Student: The target is a PilZ domain-containing protein from Pseudomonadota, with this sequence: MQTCLSAIDARHANRHDVEYQVIAQHRRLGEFPLSIGNISASCFLGTHVRSLRRGDRVSMRLPVVGWIEAHLVWASDERAGFQFERLIRIDDFTDLLAALENK

The starting nanobody, numbered sequentially rather than by an antibody scheme, is: EVQLVESGGGLVQPGGSLRLSCTTSTSGLRVVYMGWYRQAPGKQRELVASILSGGSTDYADSMKGRFTISRDNARNTVFLEMNNLTTEDTAVYYCNAYVQITPDKLKEYWGQGTQVTVSS

The predicted pose of the binder on its target:
């Protein structure tokens, strides 16, 4: 399993609590809402996740970053850990956090 | 301004049917997700069914086979056909929608709820 396994992994991934909903896309579901509960440069926690399984890939549009892909690493109780397919650059991540936290 | 207006609730006998509808009024904004949740007294709100703009549906396991969700994208209206109702289906039913308010952001909206009561 990757470092994006749980909220406990946040000590090692420097995660930030957020409350943000994005448009995500999946080959089976098409376009759907994806809620983000916390985020780091490499992964994020999805909330209210029902129709995806481990290994499912999604693409989403984030402020500053634009389109980025992630895959589901774990799912439990309508929560899911996702790992980005690329690392978000530090400067972009700083600006992203400001955009997400300011809403 | 976004508003959700539910209709179709009421009193029905066990074994009966109801059709709920909910219209999401927007000023040209895209509605990505529409759904129905319900809440019985003393219980937590639970998903009943949802439908994406592309037509993909999701049903709670207990509703599968008895309830059917559909949507009219042109009118931003979602419908819930409820068949073979039992007293366990008595609850306030809430319409839920996610609306694209910017290229990057969705916002969640809820209706006021409509009461469904199943009793003899």
């Amino acid at each position: 399993m990757q470092t994006c396994l749980s909220a406990i992994d946040a000590r090692h991934a420097n995660r930030h609590d957020v409350e943000y909903q994005v448009i995500a896309q999946h080959r089976r579901l098409g376009e759907f809402p994806l809620s983000i509960g916390n985020i780091s440069a490499s992964c994020f926690l999805g909330t209210h996740v029902r129709s995806l399984r481990r290994g499912d890939r999604v693409s989403m549009r984030l402020p500053v970053v634009g389109w980025i892909e992630a895959h589901l690493v774990w799912a439990s109780d309508e929560r899911a850990g996702f790992q980005f397919e690329r690392l978000i650059r530090i400067d972009d991540f700083t600006d992203l956090l400001a955009a997400l936290e300011n809403k | 301004e976004v508003q959700l207006v539910e209709s179709g609730g009421g009193l029905v006998q066990p074994g009966g049917s109801l059709r709920l509808s909910c219209t999401t009024s927007t000023s040209g904004l895209r509605v990505v997700y529409m759904g129905w949740y319900r809440q019985a007294p003393g219980k937590q709100r639970e998903l009943v069914a949802s439908i994406l703009s592309g037509g993909s549906t999701d049903y709670a396991d207990s509703m599968k086979g008895r309830f059917t969700i559909s949507r009219d994208n042109a009118r931003n209206t979602v419908f819930l056909e409820m068949n073979n109702l039992t007293t366990e289906d008595t609850a306030v039913y809430y319409c839920n929608a996610y609306v694209q308010i910017t290229p990057d952001k969705l916002k969640e909206y809820w209706g006021q709820g409509t009461q469904v009561t199943v009793s003899s």

Tutor: All structures and binding changes here come from a prediction model and its scoring of the interface, not from lab measurements.

Student: What does Tyr98Phe + Leu106Ala in the binder do?

Tutor: It gives a better predicted binder and becomes the baseline. In CDR3, Phe98 keeps the contact with target Pro33 but loses Gln21. Ala106 gives up leucine's packing against target Gln21, Val22, Ile23 and Pro33 while keeping its backbone hydrogen bond to Gln21. Target Ile23 gains a contact with binder Val32 and a backbone hydrogen bond with binder Asp104. Less bulk may let the loop settle against the target's strand, though neither edit is isolated.

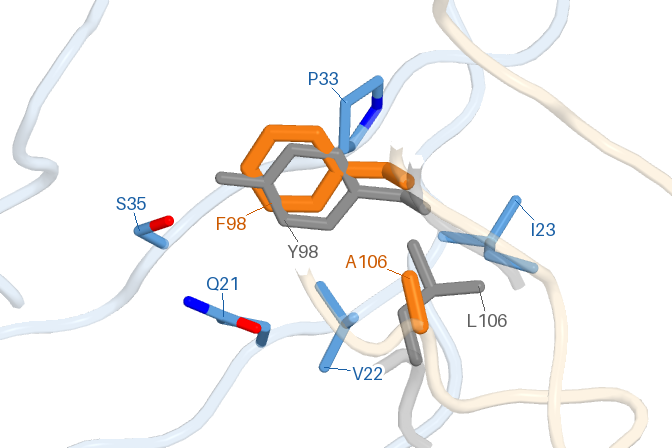
Leu106Ala + Tyr98Phe near target Gln21, Ile23 and Pro33, with old side chains gray, new ones orange and target residues blue. Dashes in these pictures mark polar contacts in a single prediction; the text goes by what most predictions agree on, which may be fewer bonds.

Student: What about Asp58Asn + Asp104Gly?

Tutor: The pair is predicted to be tolerated, without a gain, so the baseline stays. The binder loses salt bridges from position 58 in CDR2 to target Arg50 and from 104 to target Arg61, suggesting that neither is essential. Gly104 still bonds to the backbone of target Ile23.

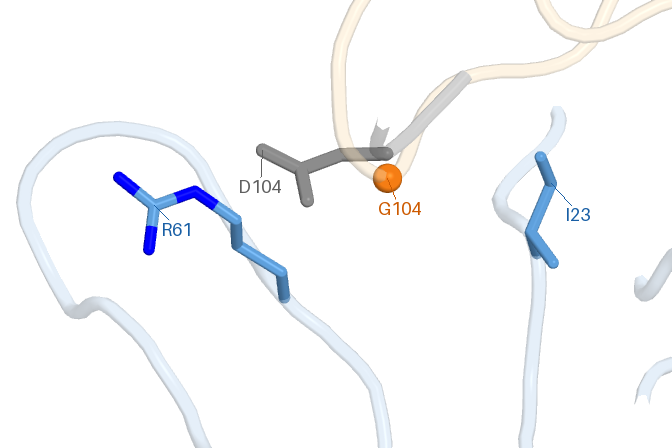
Asp104Gly beside target Ile23 and Arg61.

Student: And Phe98Tyr + Ala106Gly?

Tutor: That design is far inferior by the score. It cannot be placed reliably on the target, so contacts offer no explanation. Tyr98 is compatible with the starting interface, which casts suspicion on glycine making the loop too flexible.

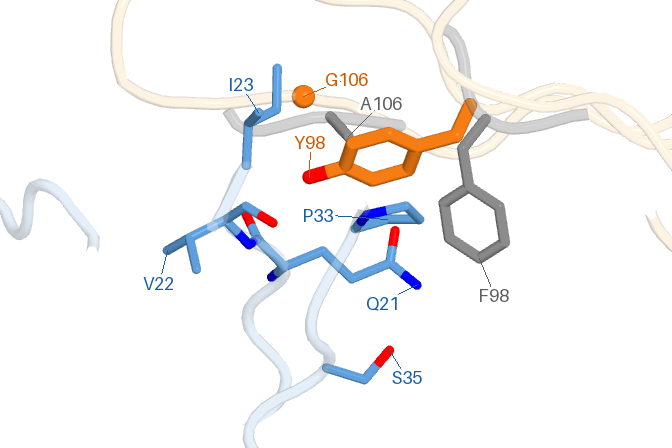
Phe98Tyr + Ala106Gly with target Gln21, Ile23 and Pro33.

Student: How does Asp58Trp + Gln100Leu fare?

Tutor: It is predicted to bind much more weakly. Trp58 lies against target Arg50 without aspartate's salt bridge, while Leu100 in CDR3 touches target Ile23 as glutamine does. Binder Asp104 trades its backbone bond to target Ile23 for a bond to Tyr20, which suggests that the loop shifts.

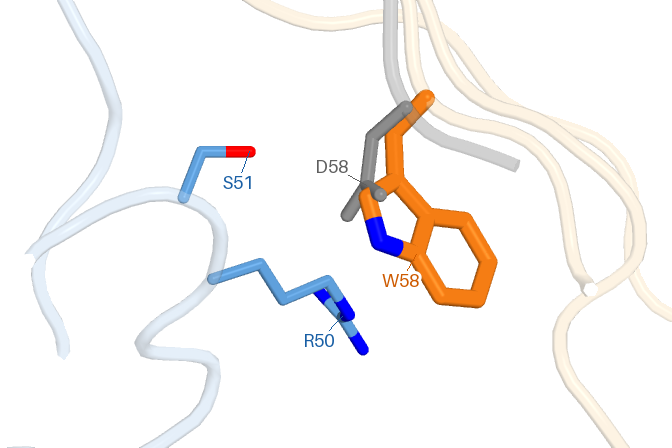
Asp58Trp beside target Arg50 and Ser51.

Student: What happens with Lys105Arg + Ala106Arg + Lys107Ser?

Tutor: A large predicted loss, with no dependable binding geometry. In the baseline, Lys105 rests on target Tyr20, Ala106 bonds to the backbone of target Gln21, and Lys107 has no steady partner. Arginine may be too bulky at 106, but the edits cannot be separated.

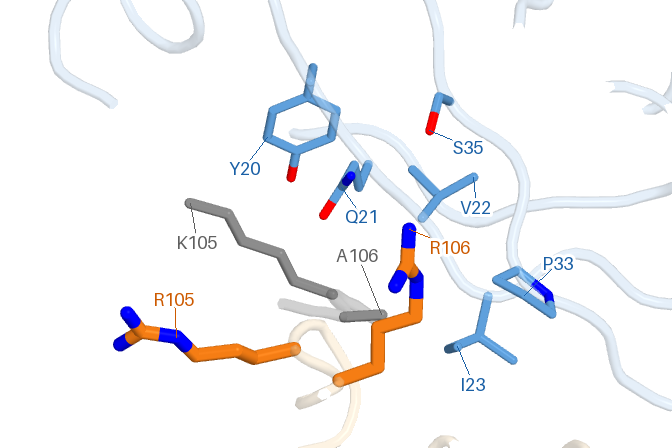
Ala106Arg + Lys105Arg near target Tyr20, Gln21, Ile23 and Pro33.

Student: And Asp58Glu + Phe98Ser + Asp104Asn?

Tutor: It is about level by the score, so the baseline holds. Both salt bridges go, but Glu58 still touches target Arg50 and adds a hydrogen bond to Ser51. Ser98 keeps target Pro33 and bonds to Gln21, and Asn104 retains the backbone bond to target Ile23. New polar contacts may offset what is lost.

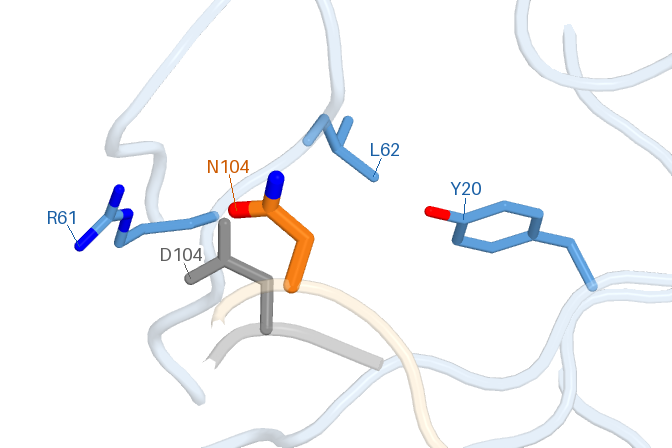
Asp104Asn with target Tyr20, Arg61 and Leu62.

Student: What comes of Leu52Gly + Lys105Leu?

Tutor: It is predicted to be severely damaging, and the binder's placement becomes uncertain. In the baseline, Leu52 in CDR2 covers target Leu29 and Phe32. Glycine has no side chain to bury that hydrophobic patch, a plausible cause, although replacing Lys105 beside target Tyr20 could contribute.

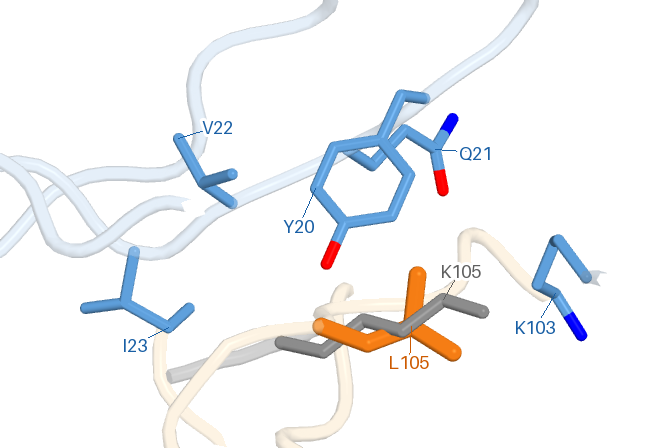
Lys105Leu near target Tyr20, Gln21 and Lys103.

Student: How about Leu52Arg + Ser56Arg + Tyr59Lys?

Tutor: This is a much poorer predicted binder. Arg52 keeps target Phe32 but loses Leu29. Arg56 reaches target Leu29 and bonds to the backbone of Arg28, bringing like charges together. Lys59 loses tyrosine's faint contact with target Arg50, and binder Asp58 loses its salt bridge there. Added positive charge probably suits these arginine-bearing target loops badly.

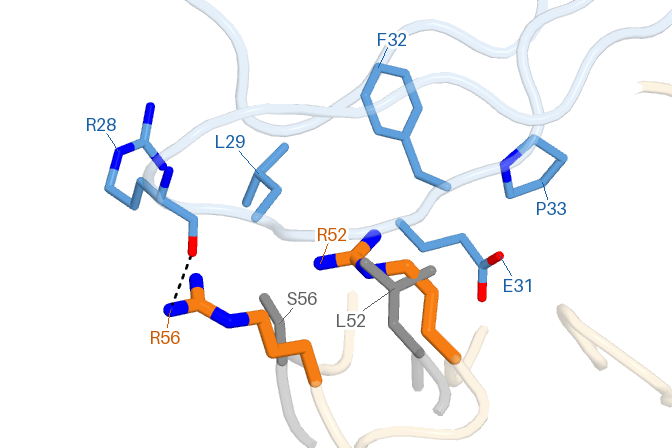
Leu52Arg + Ser56Arg beside target Arg28, Leu29 and Phe32.

Student: What does Asp58Phe + Ala106Leu do?

Tutor: Predicted binding is far weaker. Phe58 touches target Arg50 but cannot pair with its charge. Leu106 regains its broad packing on the target, yet the backbone bond from binder Asp104 to target Ile23 disappears. That bond is also absent in the starting design, so leucine may prop the loop away from the strand.

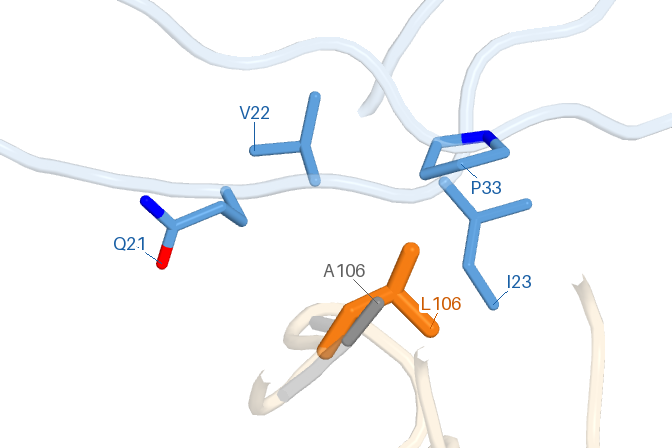
Ala106Leu with target Gln21, Val22, Ile23 and Pro33.

Student: And Ser56Val + Lys105Arg?

Tutor: It is predicted to bind more tightly, and both edits enter the baseline. Ser56 only grazes target Leu29, whereas valine gives it a hydrophobic partner. Arg105 stays on target Tyr20 and adds a hydrogen bond to the backbone of Gln21. Together these seem to outweigh the loss of binder Ala106's backbone bond to target Gln21 and of Asp58's packing against target Arg50.

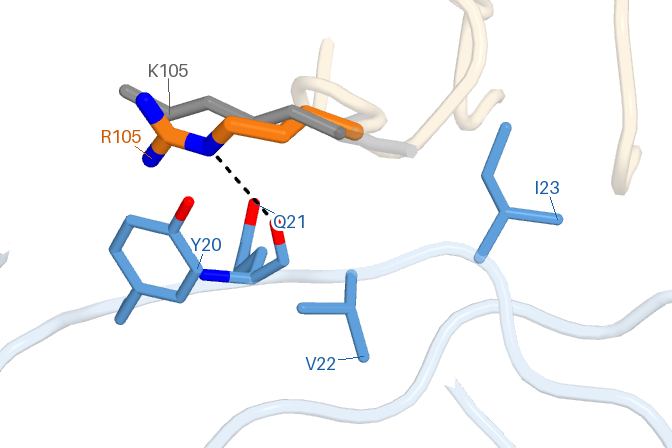
Lys105Arg beside target Tyr20, Gln21, Val22 and Ile23.

Student: What about Thr102Phe + Arg105Tyr?

Tutor: The predicted loss is large. Phe102 in CDR3 only brushes target Ile23 and Lys103, so its ring finds little to bury against. Tyr105 contacts target Tyr20 and Gln21 but lacks arginine's hydrogen bond, and binder Val32 loses target Ile23. Either edit could be responsible.

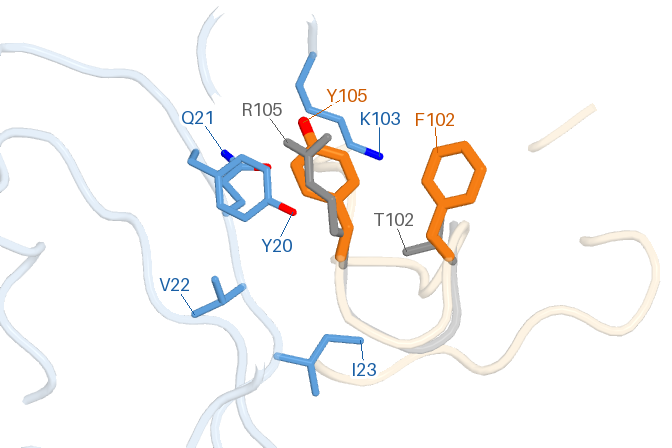
Arg105Tyr + Thr102Phe near target Tyr20, Gln21, Ile23 and Lys103.

Student: How does Asp104Pro + Arg105Lys compare?

Tutor: It is inferior by the score. Pro104 keeps the backbone bond to target Ile23 but loses the salt bridge to Arg61. Lys105 bonds to the backbone of target Lys103 instead of Gln21. Other designs tolerate losing that salt bridge, so the missing arginine or proline's rigidity is the likelier cause.

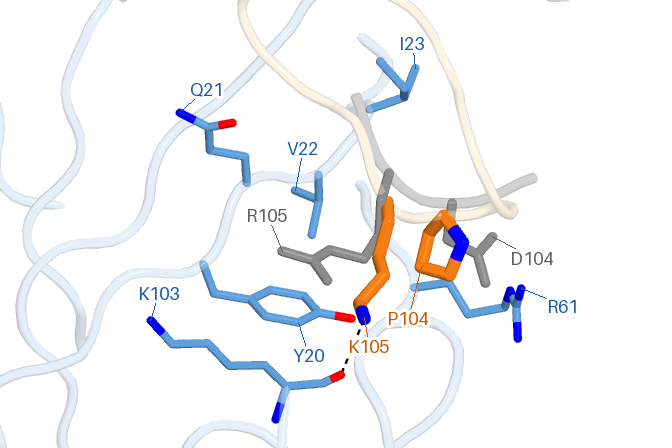
Asp104Pro + Arg105Lys with target Gln21, Ile23, Arg61 and Lys103.

Student: And Val32Ile + Ser53Val + Val99Ile?

Tutor: The combination is predicted to be advantageous and becomes the baseline. The contacts do not explain why. Ile32 in CDR1 meets target Ile23, Glu31 and Phe32, just as valine does. Position 53 still only skims target Glu31, and 99 has no steady target contact. Binder Asp104 even loses its salt bridge to target Arg61.

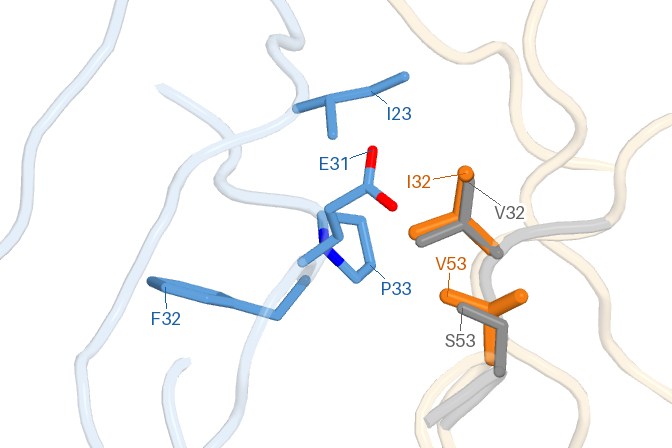
Val32Ile + Ser53Val near target Ile23, Glu31 and Phe32.

Student: What happens with Phe98Pro + Ala106Asn?

Tutor: It makes a poorer predicted binder. Pro98 still touches target Pro33, and Asn106 adds hydrogen bonds to target Gln21 and Val22. However, binder Ile32 loses target Phe32, and binder Asp104 loses its backbone bond to target Ile23. A larger residue at 106 may again gain local contacts at its neighbours' expense, though proline could also distort the loop.

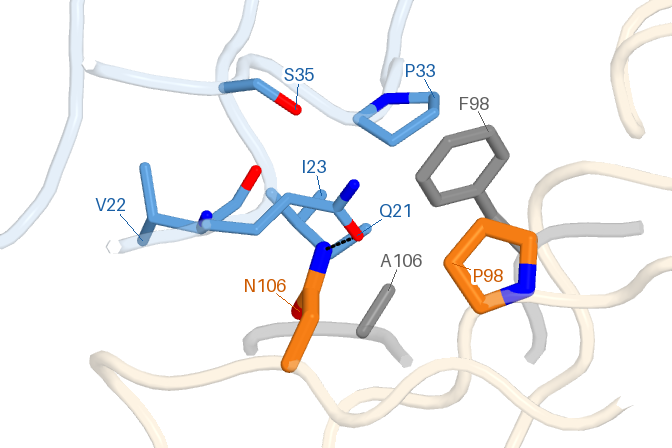
Ala106Asn + Phe98Pro beside target Gln21, Val22, Ile23 and Pro33.

Student: What about Ile32Val + Val53Ile?

Tutor: Predicted binding is essentially unchanged, and the baseline stays. Val32 keeps the same target partners, and Ile53 remains at the fringe of target Glu31. Either branched hydrophobic residue appears acceptable at these positions.

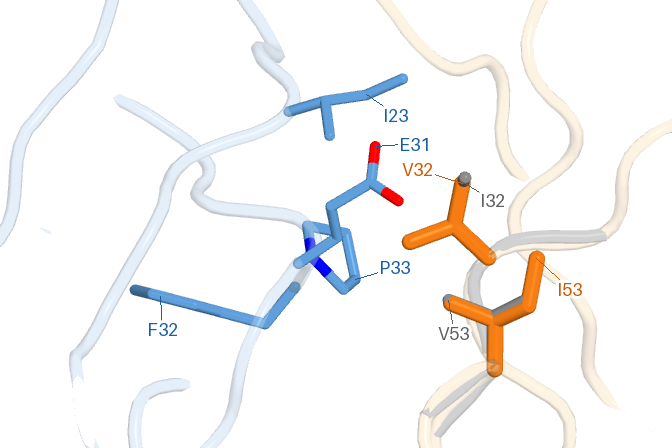
Ile32Val + Val53Ile with target Ile23, Glu31 and Phe32.

Student: And Asp58Glu + Phe98Tyr + Asp104Ser?

Tutor: These are predicted to be tolerated, but are not carried forward. Glu58 preserves the salt bridge to target Arg50 and the hydrogen bond to Ser51. Tyr98 sits on target Pro33, and Ser104 keeps both the backbone bond to target Ile23 and the contact with Arg61. Tolerance of Tyr98 hints that Ala106 matters more in the first design's gain.

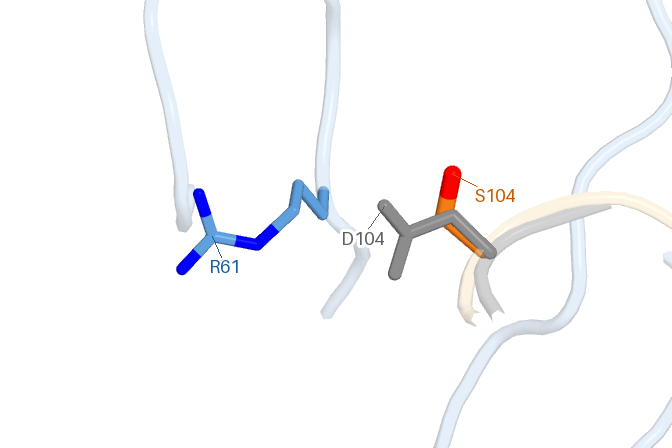
Asp104Ser beside target Arg61.

Student: How does Val53Leu + Asp104Gly fare?

Tutor: By the score it roughly matches the baseline, which is retained. Leu53 hardly reaches target Glu31. Gly104 loses target Arg61 but keeps the backbone bond to Ile23, further suggesting that this position works mainly through its backbone.

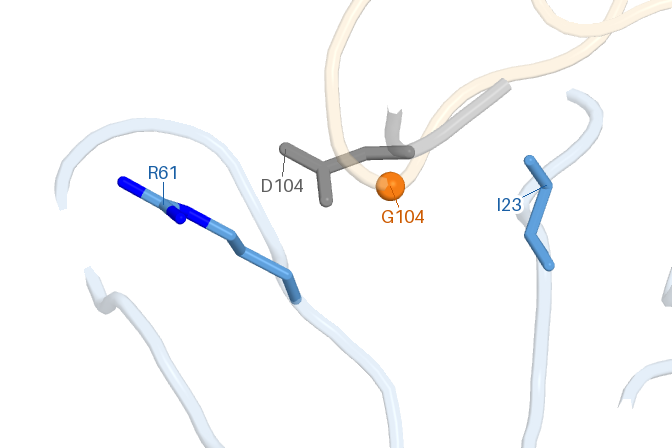
Asp104Gly near target Ile23 and Arg61.

Student: What does Ile32Val + Arg105Lys + Ala106Leu do?

Tutor: It is predicted to bind more weakly. Val32 loses target Glu31, and Lys105 leaves target Tyr20 and Gln21 for the backbone of Lys103. Leu106 packs widely, but once more the backbone bond between binder Asp104 and target Ile23 is missing. Since Val32 is tolerated elsewhere, the other two edits are the stronger suspects.

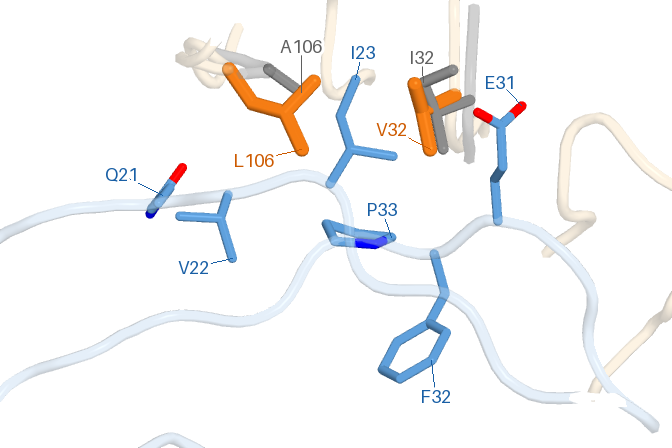
Ile32Val + Ala106Leu with target Gln21, Ile23, Glu31 and Phe32.

Student: And Leu52Asn + Lys107His?

Tutor: The pair is predicted to be strongly damaging. Asn52 replaces leucine's packing against target Leu29 and Phe32 with hydrogen bonds to the backbone of Leu29 and Glu31. His107, like lysine, only grazes target Gln21. Polar bonds are probably a poor exchange for burying this hydrophobic patch.

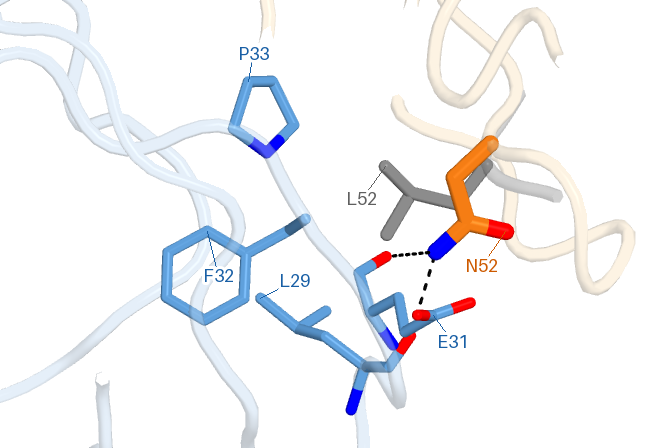
Leu52Asn beside target Leu29, Glu31, Phe32 and Pro33.

Student: Which design is best overall?

Tutor: The one carrying Val32Ile + Ser53Val + Ser56Val + Tyr98Phe + Val99Ile + Lys105Arg + Leu106Ala. It is far superior to the start by the score, and its interface is predicted with confidence. Its sequence is: EVQLVESGGGLVQPGGSLRLSCTTSTSGLRVIYMGWYRQAPGKQRELVASILVGGVTDYADSMKGRFTISRDNARNTVFLEMNNLTTEDTAVYYCNAFIQITPDRAKEYWGQGTQVTVSS

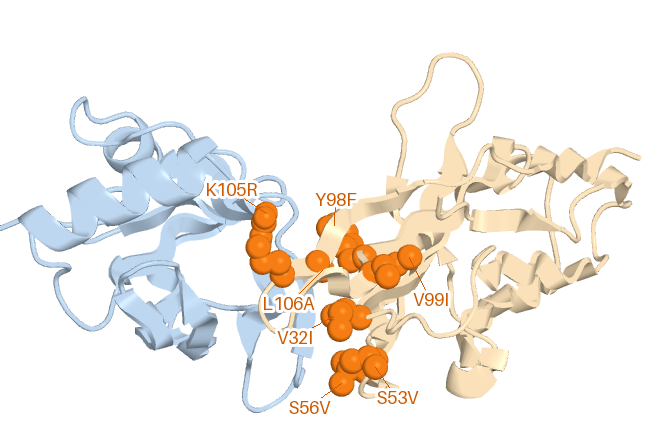
The final complex, with the target pale blue, the binder pale orange and side chains that differ from the start as orange spheres.

Student: What does this target want from a binder?

Tutor: The predictions favor hydrophobic cover for target Leu29, Phe32 and Ile23, supplied by binder Leu52, Val56 and isoleucine or valine at 32. Along the target strand from Tyr20 to Ile23, they favor binder Arg105, a small Ala106 and a backbone hydrogen bond from position 104, where aspartate, asparagine, serine and glycine all serve.

Around that core, binder Tyr33 and Phe98 meet target Pro33, with tyrosine or serine also tolerated at 98. Binder Arg30 pairs with target Glu31, and an acidic or polar residue at 58 suits target Arg50 and Ser51.

The warnings are inferences, because the edits come in groups. In the binder, the predictions disfavor glycine or polar residues at 52, added positive charge in CDR2, aromatics at 58, and either glycine or larger side chains at 106. Extra contacts appear not to pay when they cost the backbone bond to target Ile23.